User: A tryptophan lies on a strand in this site on a YkuD domain-containing protein from Sphingomonadales. How does a 77-residue minibinder meet it?

Target: MRDMVNWVSTSHDNHALPFVVIDKVNAVVLAFDGSGNLRGRAPALLGMARGDTSVLGIGQRKLATITPAERTTPAGRFQASLGRDFEQDILWIDYDAALSLHRVIKGRRVDDRAGRLASATPSDNRISYGCVNVPPGFYDDVVKPLFTGTVGIVYILPETKPLRSVFAVPGETK

Starting binder: SLRREFDDFIDDIREALRNGEISDDTLEMIVVRLLRFFRRGMTEEMREAFFGAYRESRDAAEAMRRFVDVHRQFRRR

Predicted starting complex, target first:
Amino acid sequence: MRDMVNWVSTSHDNHALPFVVIDKVNAVVLAFDGSGNLRGRAPALLGMARGDTSVLGIGQRKLATITPAERTTPAGRFQASLGRDFEQDILWIDYDAALSLHRVIKGRRVDDRAGRLASATPSDNRISYGCVNVPPGFYDDVVKPLFTGTVGIVYILPETKPLRSVFAVPGETK
Amino acid sequence: SLRREFDDFIDDIREALRNGEISDDTLEMIVVRLLRFFRRGMTEEMREAFFGAYRESRDAAEAMRRFVDVHRQFRRR
């Protein structure tokens, strides 16, 4: 995490845009302004499956065909922007893949999303089709203000392969 | 076409209902995909009807059934 943030700042990879770093191993999201100042930290819900890639064409797949093993949150660098149709209620990470960051939906009795988000155990945070769910307060007070009126960068860190296999960071391995 | 793609998407919801693929995670992905259609050219009236159906539903099964019903209502117009 810290080496990734240092690399973004020194390389200017974010091009002065706001950015988010998602640590899938620990199920944590960090959000930064364009100058690299930390604006917030939160736990996150992630895709059900451990993995760093999405199946090609996943955003066009029939829902009934998407297996649990295919429900990953992919690693990579994504240009992200707020959705307009729900008054900016969703941050698009990869529009074609139907991958977004959004607020935790208030839990229905079946899967207790709020309880999972509060868990100290990161494996409890793996329930979605791949989208990243964050606490509503973090979204409203941090993510939405940072991305309002601009695009930004979302960095999703790998969990099955080294950091340098995805990003051009010096000497870092996970 | 957009219309045909949307009809196919609603058929996916019908299929999920028939097969018992009903969960908050399925509903979440349905909503995310619905937002892509809103961006591509749905009317404000359609958007409000689907969004209202989502907000008023107590569980995933109800939301999914209401989405199918809303689509049918707009096809009748």

Model: Every structure and binding outcome here is computed, not measured. The binder's second helix covers that tryptophan, target W92, with V32, L35 and R36. On the same helix, E28 forms a salt bridge with target R113, and M29 rests against target L63 and Y129. Each trial is compared with the parent sequence, the best design so far.

User: Evaluate the effect of D24S+F38V+S57D on affinity.

Model: Predicted affinity falls sharply. Binder D24 lay against target R108 and D111, loop residue S57 grazed R108, and F38 had no steady contact. The variant cannot be placed reliably, so the cause is unclear.

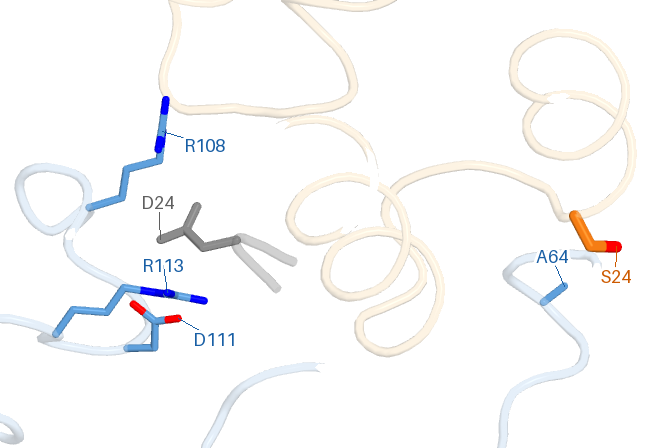
D24S overlaid on the parent pose near target R108 and D111, with the old side chain gray, the new orange and target residues blue. These views use one predicted model apiece and draw its polar contacts as dashes; the text counts only contacts that most of the models share.

User: Rank R36E+R47K+F51V against the parent sequence.

Model: The parent is predicted to bind far more strongly. Binder R36 hydrogen-bonded to the target backbone at G59, Y95 and D96, while R47 and F51 in helix 3 touched target D85 and F86. Glutamate may suit that backbone poorly, but no dependable pose emerges and no mutation is isolated.

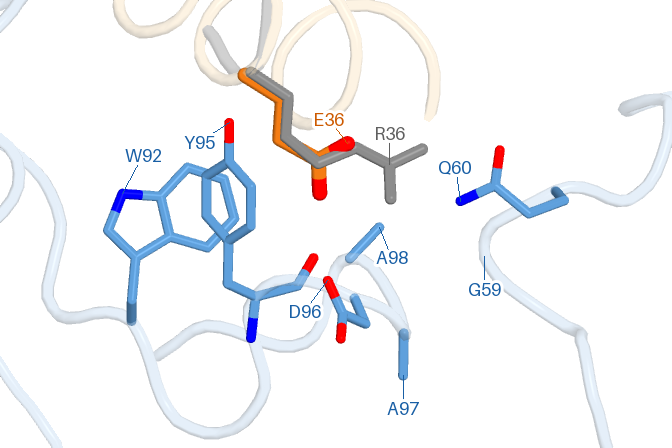
R36E overlaid on the parent pose near target G59, Y95 and D96.

User: Does S23D+T26M strengthen binding?

Model: Yes, in the prediction, and both mutations carry forward. Binder position 26 trades a hydrogen bond to target Y129 for packing against L63 and Y129, while loop residue D23 brushes target V110. Methionine's longer nonpolar chain plausibly suits this patch, though either mutation could contribute.

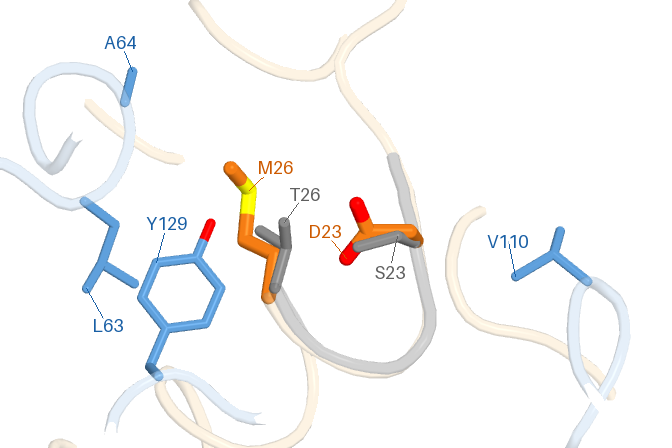
S23D+T26M with target L63, V110 and Y129.

User: Evaluate E28K: better binder, worse or equivalent?

Model: A far worse binder, as modelled. Lysine still reaches target H102, I105 and N133, but loses the H102 hydrogen bond and puts a positive charge beside R113. Turning a salt bridge into repulsion probably explains the drop.

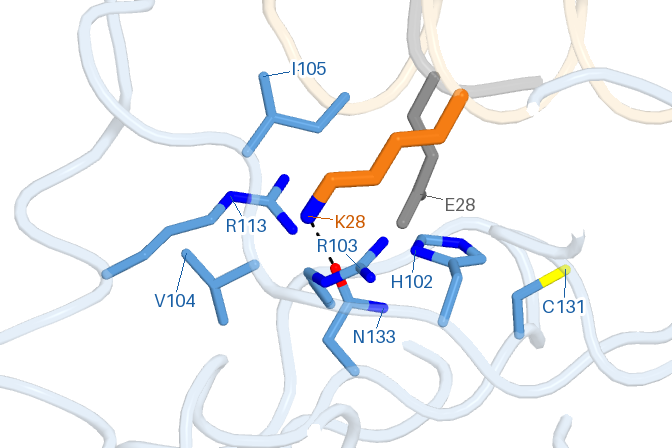
E28K with target H102, R113 and N133.

User: Would E15M+V32P+D59E mature affinity?

Model: No, it severely erodes predicted affinity. Binder V32 sat against target W92 and A98, E15 grazed target K62, and D59 had no steady partner. No reliable complex emerges; proline may disrupt helix 2, although it is not tested alone.

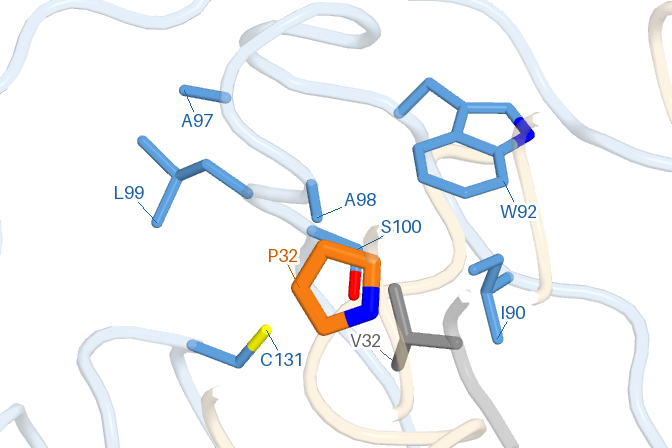
V32P overlaid on the parent pose near target W92 and A98.

User: Does the R36L variant hold on more tightly?

Model: Seemingly not; its modelled grip stays similar, and the parent sequence stands. Leucine gives up arginine's hydrogen bonds but still covers target W92, Y95 and A98. New bonds from binder R33 and R39 to target G59 and Y95 may compensate.

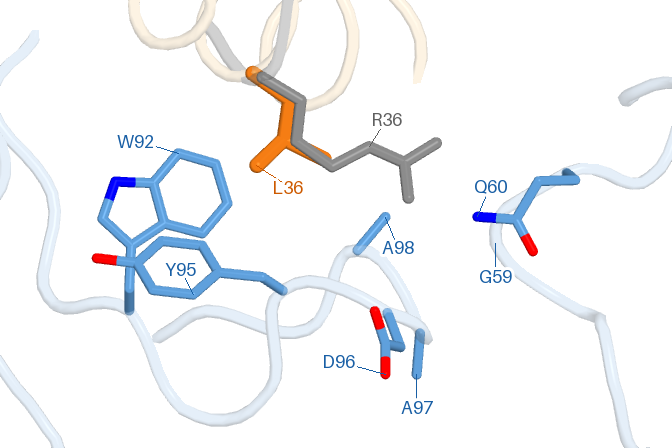
R36L with target W92, Y95 and A98.

User: Evaluate the effect of D23V+D59S on affinity.

Model: Computed affinity drops steeply. Binder position 23 loses its faint touch on target V110, and position 59, also in a loop, has no steady contact either way. The contacts do not explain so large a loss.

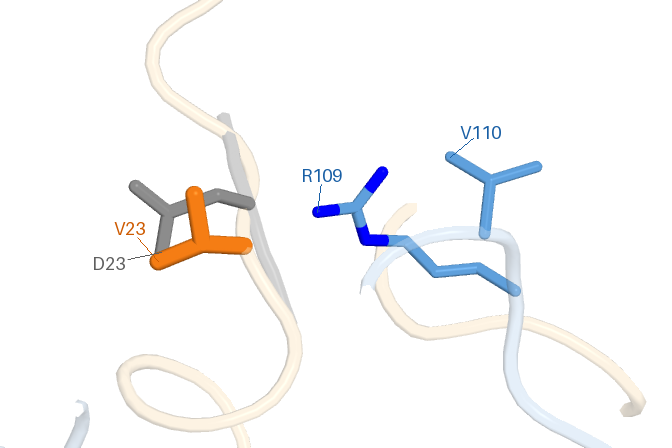
D23V with target R109 and V110.

User: Which binds more strongly, M26V+R36L+R55Y or the parent sequence?

Model: The parent, by prediction. Binder V26 keeps target Y129 but loses L63, L36 retains packing without hydrogen bonds, and Y55 settles against target F86. Since R36L alone was neutral, the shorter side chain at 26 is a reasonable suspect, as is R55Y.

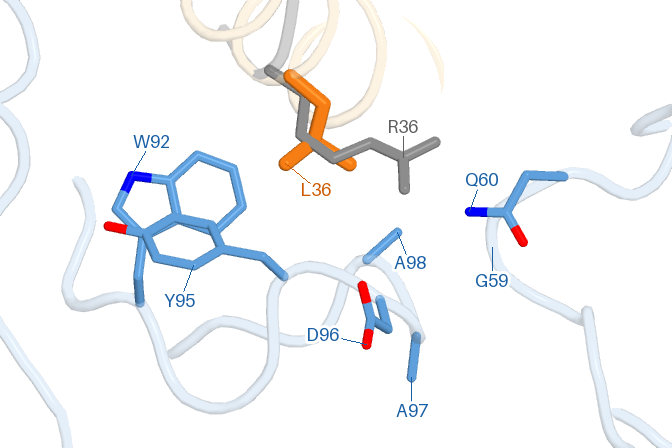
R36L with target G59, W92 and Y95.

User: Does E15H+D24N strengthen binding?

Model: No, predicted binding weakens. In helix 1, position 15 loses a light contact with target K62. Binder N24 removes a like-charge pairing with target D111 and meets R108, which looks helpful, so the contacts give no clear explanation.

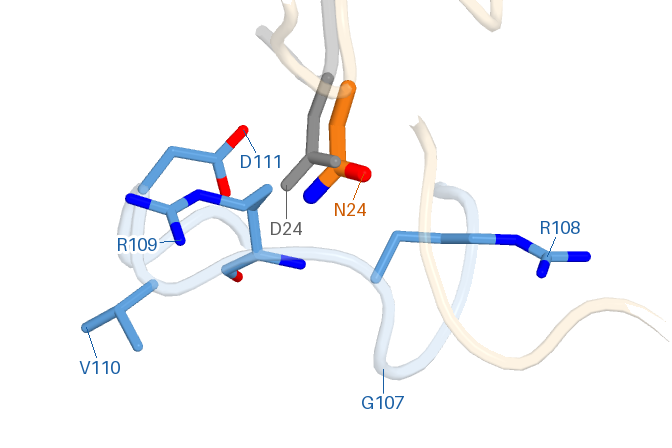
D24N with target R108 and D111.

User: Is L35Y a better binder, worse or equivalent?

Model: A better binder in the prediction, so it joins the parent sequence. Leucine touched target D85, I90 and W92; tyrosine keeps the latter two and adds packing and a hydrogen bond with D89. Its ring probably suits the nonpolar surface while its hydroxyl reaches the polar edge.

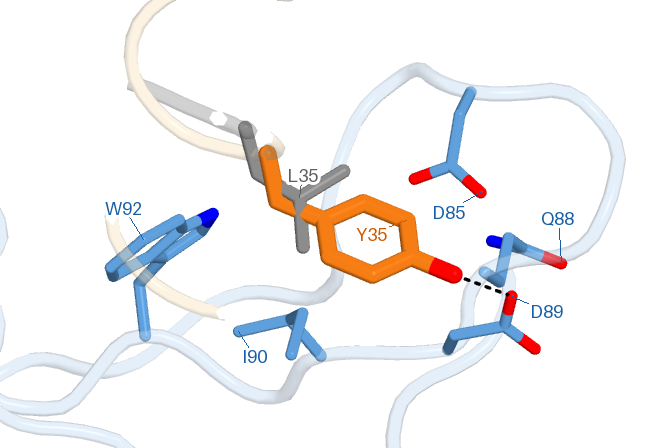
L35Y with target D89, I90 and W92.

User: Would I30M+F38M+Y54F count as affinity-maturing?

Model: No, it erodes computed affinity. Binder M30 and M38 turn glancing contacts with target L63 and D85 into packing, and F54 keeps target R108 while adding I105. These fuller contacts leave the decline unexplained.

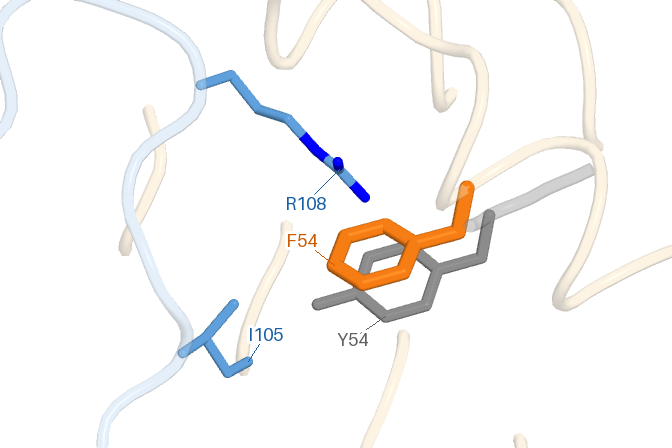
Y54F with target I105 and R108.

User: Does E28R+V32T+R33E hold the target more tightly?

Model: Seemingly not; its predicted grip loosens greatly, with no trustworthy pose. Binder E28 paired with target R113, V32 touched target W92 and C131, and R33 bonded to the target backbone at I58 and R61. Two charge reversals and a more polar position 32 could each hurt, with E28R echoing E28K.

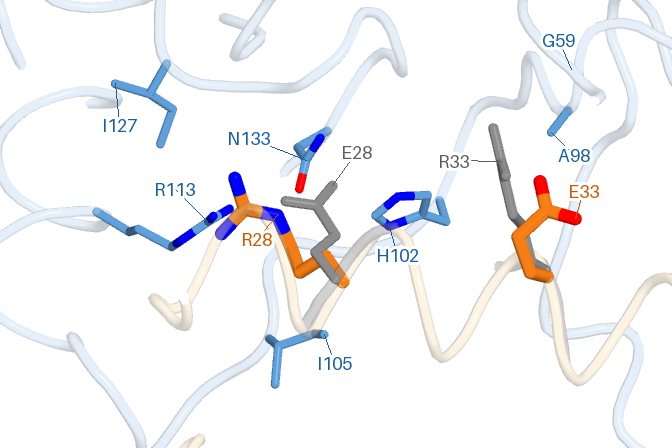
E28R+R33E overlaid on the parent pose near target G59, H102 and R113.

User: How does M26T+M29Q affect affinity?

Model: Predicted affinity decreases. Binder T26 regains its hydrogen bond to target Y129 but gives up packing there and on L63, while Q29 keeps methionine's contacts with both. Binder E28 also loses its bridge to target R113. Either loss may matter.

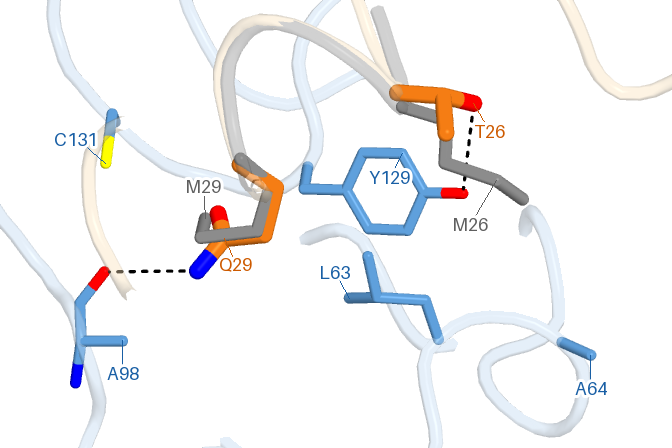
M26T+M29Q with target L63 and Y129.

User: Rank Y35E+R39K against the parent sequence.

Model: The parent is expected to bind much more strongly. Binder E35 loses the bond to target D89 and, despite bonding to D85's backbone, brings negative charge beside that aspartate. Binder K39 keeps target Y95 and avoids R84's like charge, making position 35 the likelier cause.

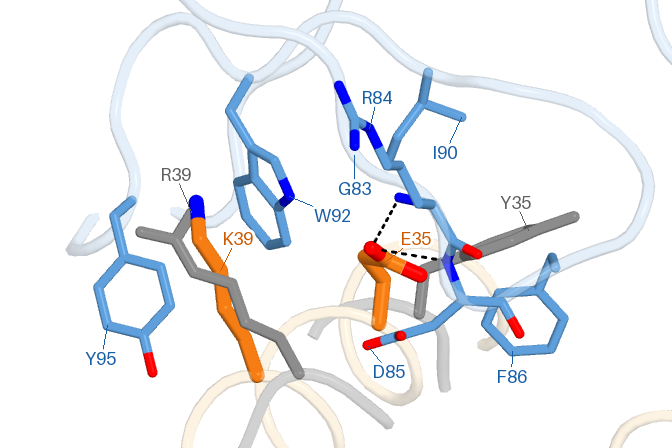
Y35E+R39K with target R84, D85, W92 and Y95.

User: Does M29R+R36V strengthen binding?

Model: No, modelled binding gets far weaker. Binder R29 keeps target L63 and Y129 and adds a bond to I58's backbone, while V36 retains only target W92. Leucine was tolerated at 36, so losing target Y95 may matter more than losing hydrogen bonds, though the new charge at 29 could also hurt.

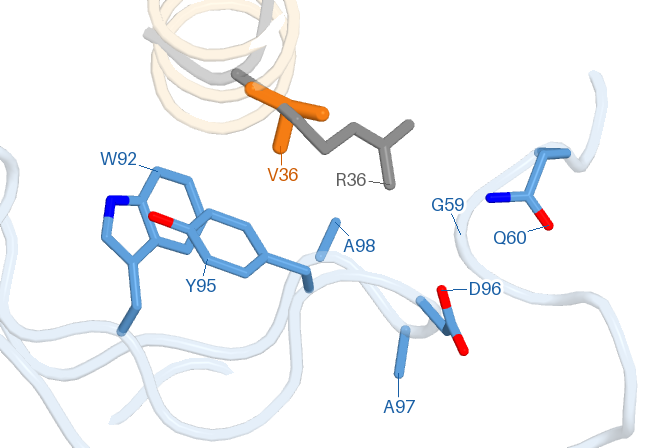
R36V with target W92 and Y95.

User: Evaluate D25S+M29Q+F51M: better, worse or equivalent?

Model: A better binder by prediction, and all three carry forward. Binder position 25 trades salt bridges with target R109 and R113 for a hydrogen bond to I127's backbone. Binder Q29 keeps its packing and bonds to the backbone of target A98, while position 51 has no steady contact before or after. The new bonds may help, but M29Q also appeared in a losing trial, so credit remains uncertain.

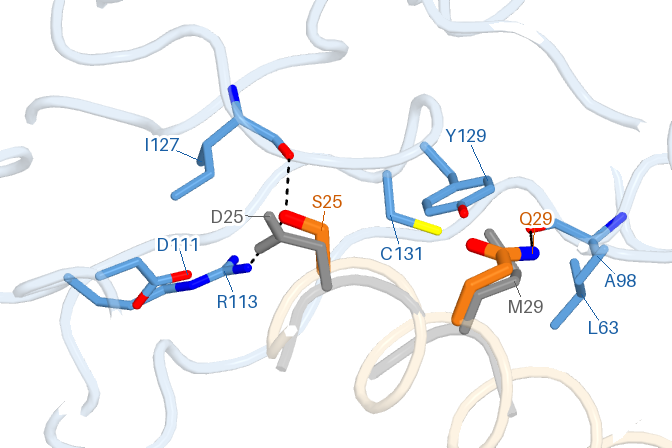
D25S+M29Q with target A98, I127 and Y129.

User: Would N19R mature affinity?

Model: No, predicted affinity stays flat, and the mutation is not kept. Neither side chain at this helix 1 position steadily touches the target. Elsewhere, binder E15 and E44 lose contact with target K62 and F86 at no evident cost.

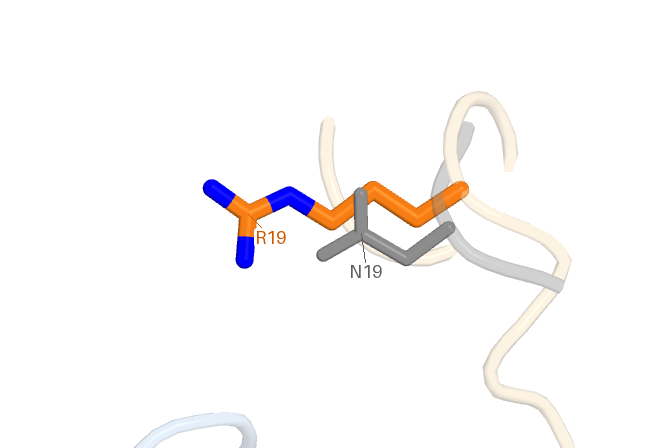
N19R, with no target residue close enough to draw.

User: Does the E44I variant hold on more tightly?

Model: Seemingly not; its computed grip loosens drastically. E44, in helix 3, lay against target F86, and the variant has no convincing placement. That contact vanished harmlessly with N19R, so its loss alone is an unlikely explanation.

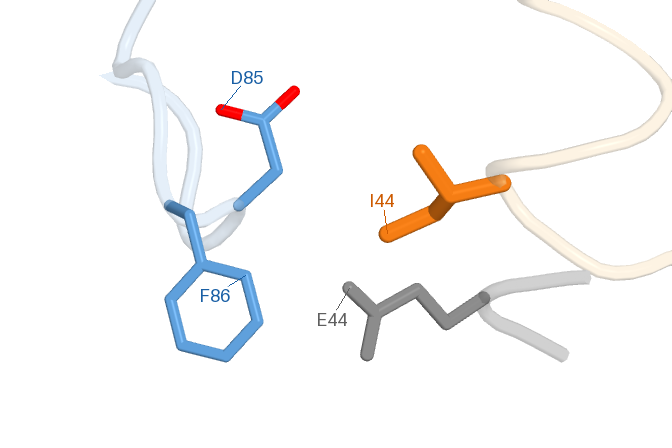
E44I overlaid on the parent pose near target D85 and F86.

User: Which design comes out best overall?

Model: The one carrying S23D+D25S+T26M+M29Q+L35Y+F51M, predicted to bind far better than the start, with a confidently modelled interface.

Final binder: SLRREFDDFIDDIREALRNGEIDDSMLEQIVVRLYRFFRRGMTEEMREAFMGAYRESRDAAEAMRRFVDVHRQFRRR

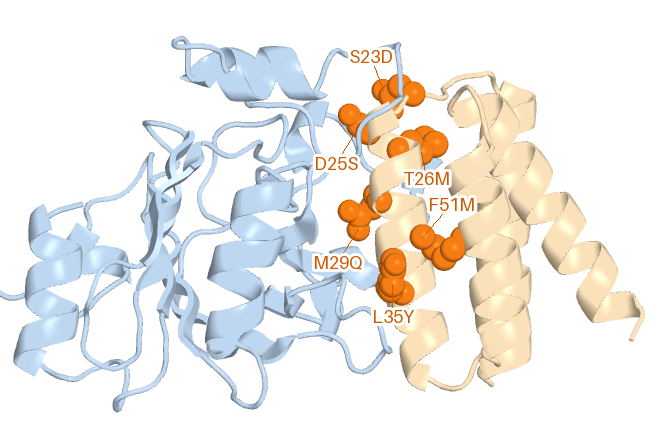
The final complex, with the target pale blue, the binder pale orange and side chains that differ from the start as orange spheres.

User: What does this target want from a binder?

Model: The predictions favor an interface carried by helix 2, with nonpolar packing edged by hydrogen bonds. Around target W92, that means binder V32, a tyrosine at 35 that reaches target D89, and arginine or leucine at 36 to cover target Y95. L35Y is the only gain traced to a single mutation.

Near target L63 and Y129, they favor methionine at binder position 26, with S25, Q29 and R33 bonding to the target backbone, though that evidence comes from combined mutations. Binder position 28 is best left as glutamate, facing target R113.

They disfavor positive charge at binder position 28 and, less certainly, negative charge at 33, 35 or 36, proline at 32, and short branched residues at 26 or 36. Binder D23 and E44 are also worth keeping, since variants replacing them fare much worse despite their modest contacts.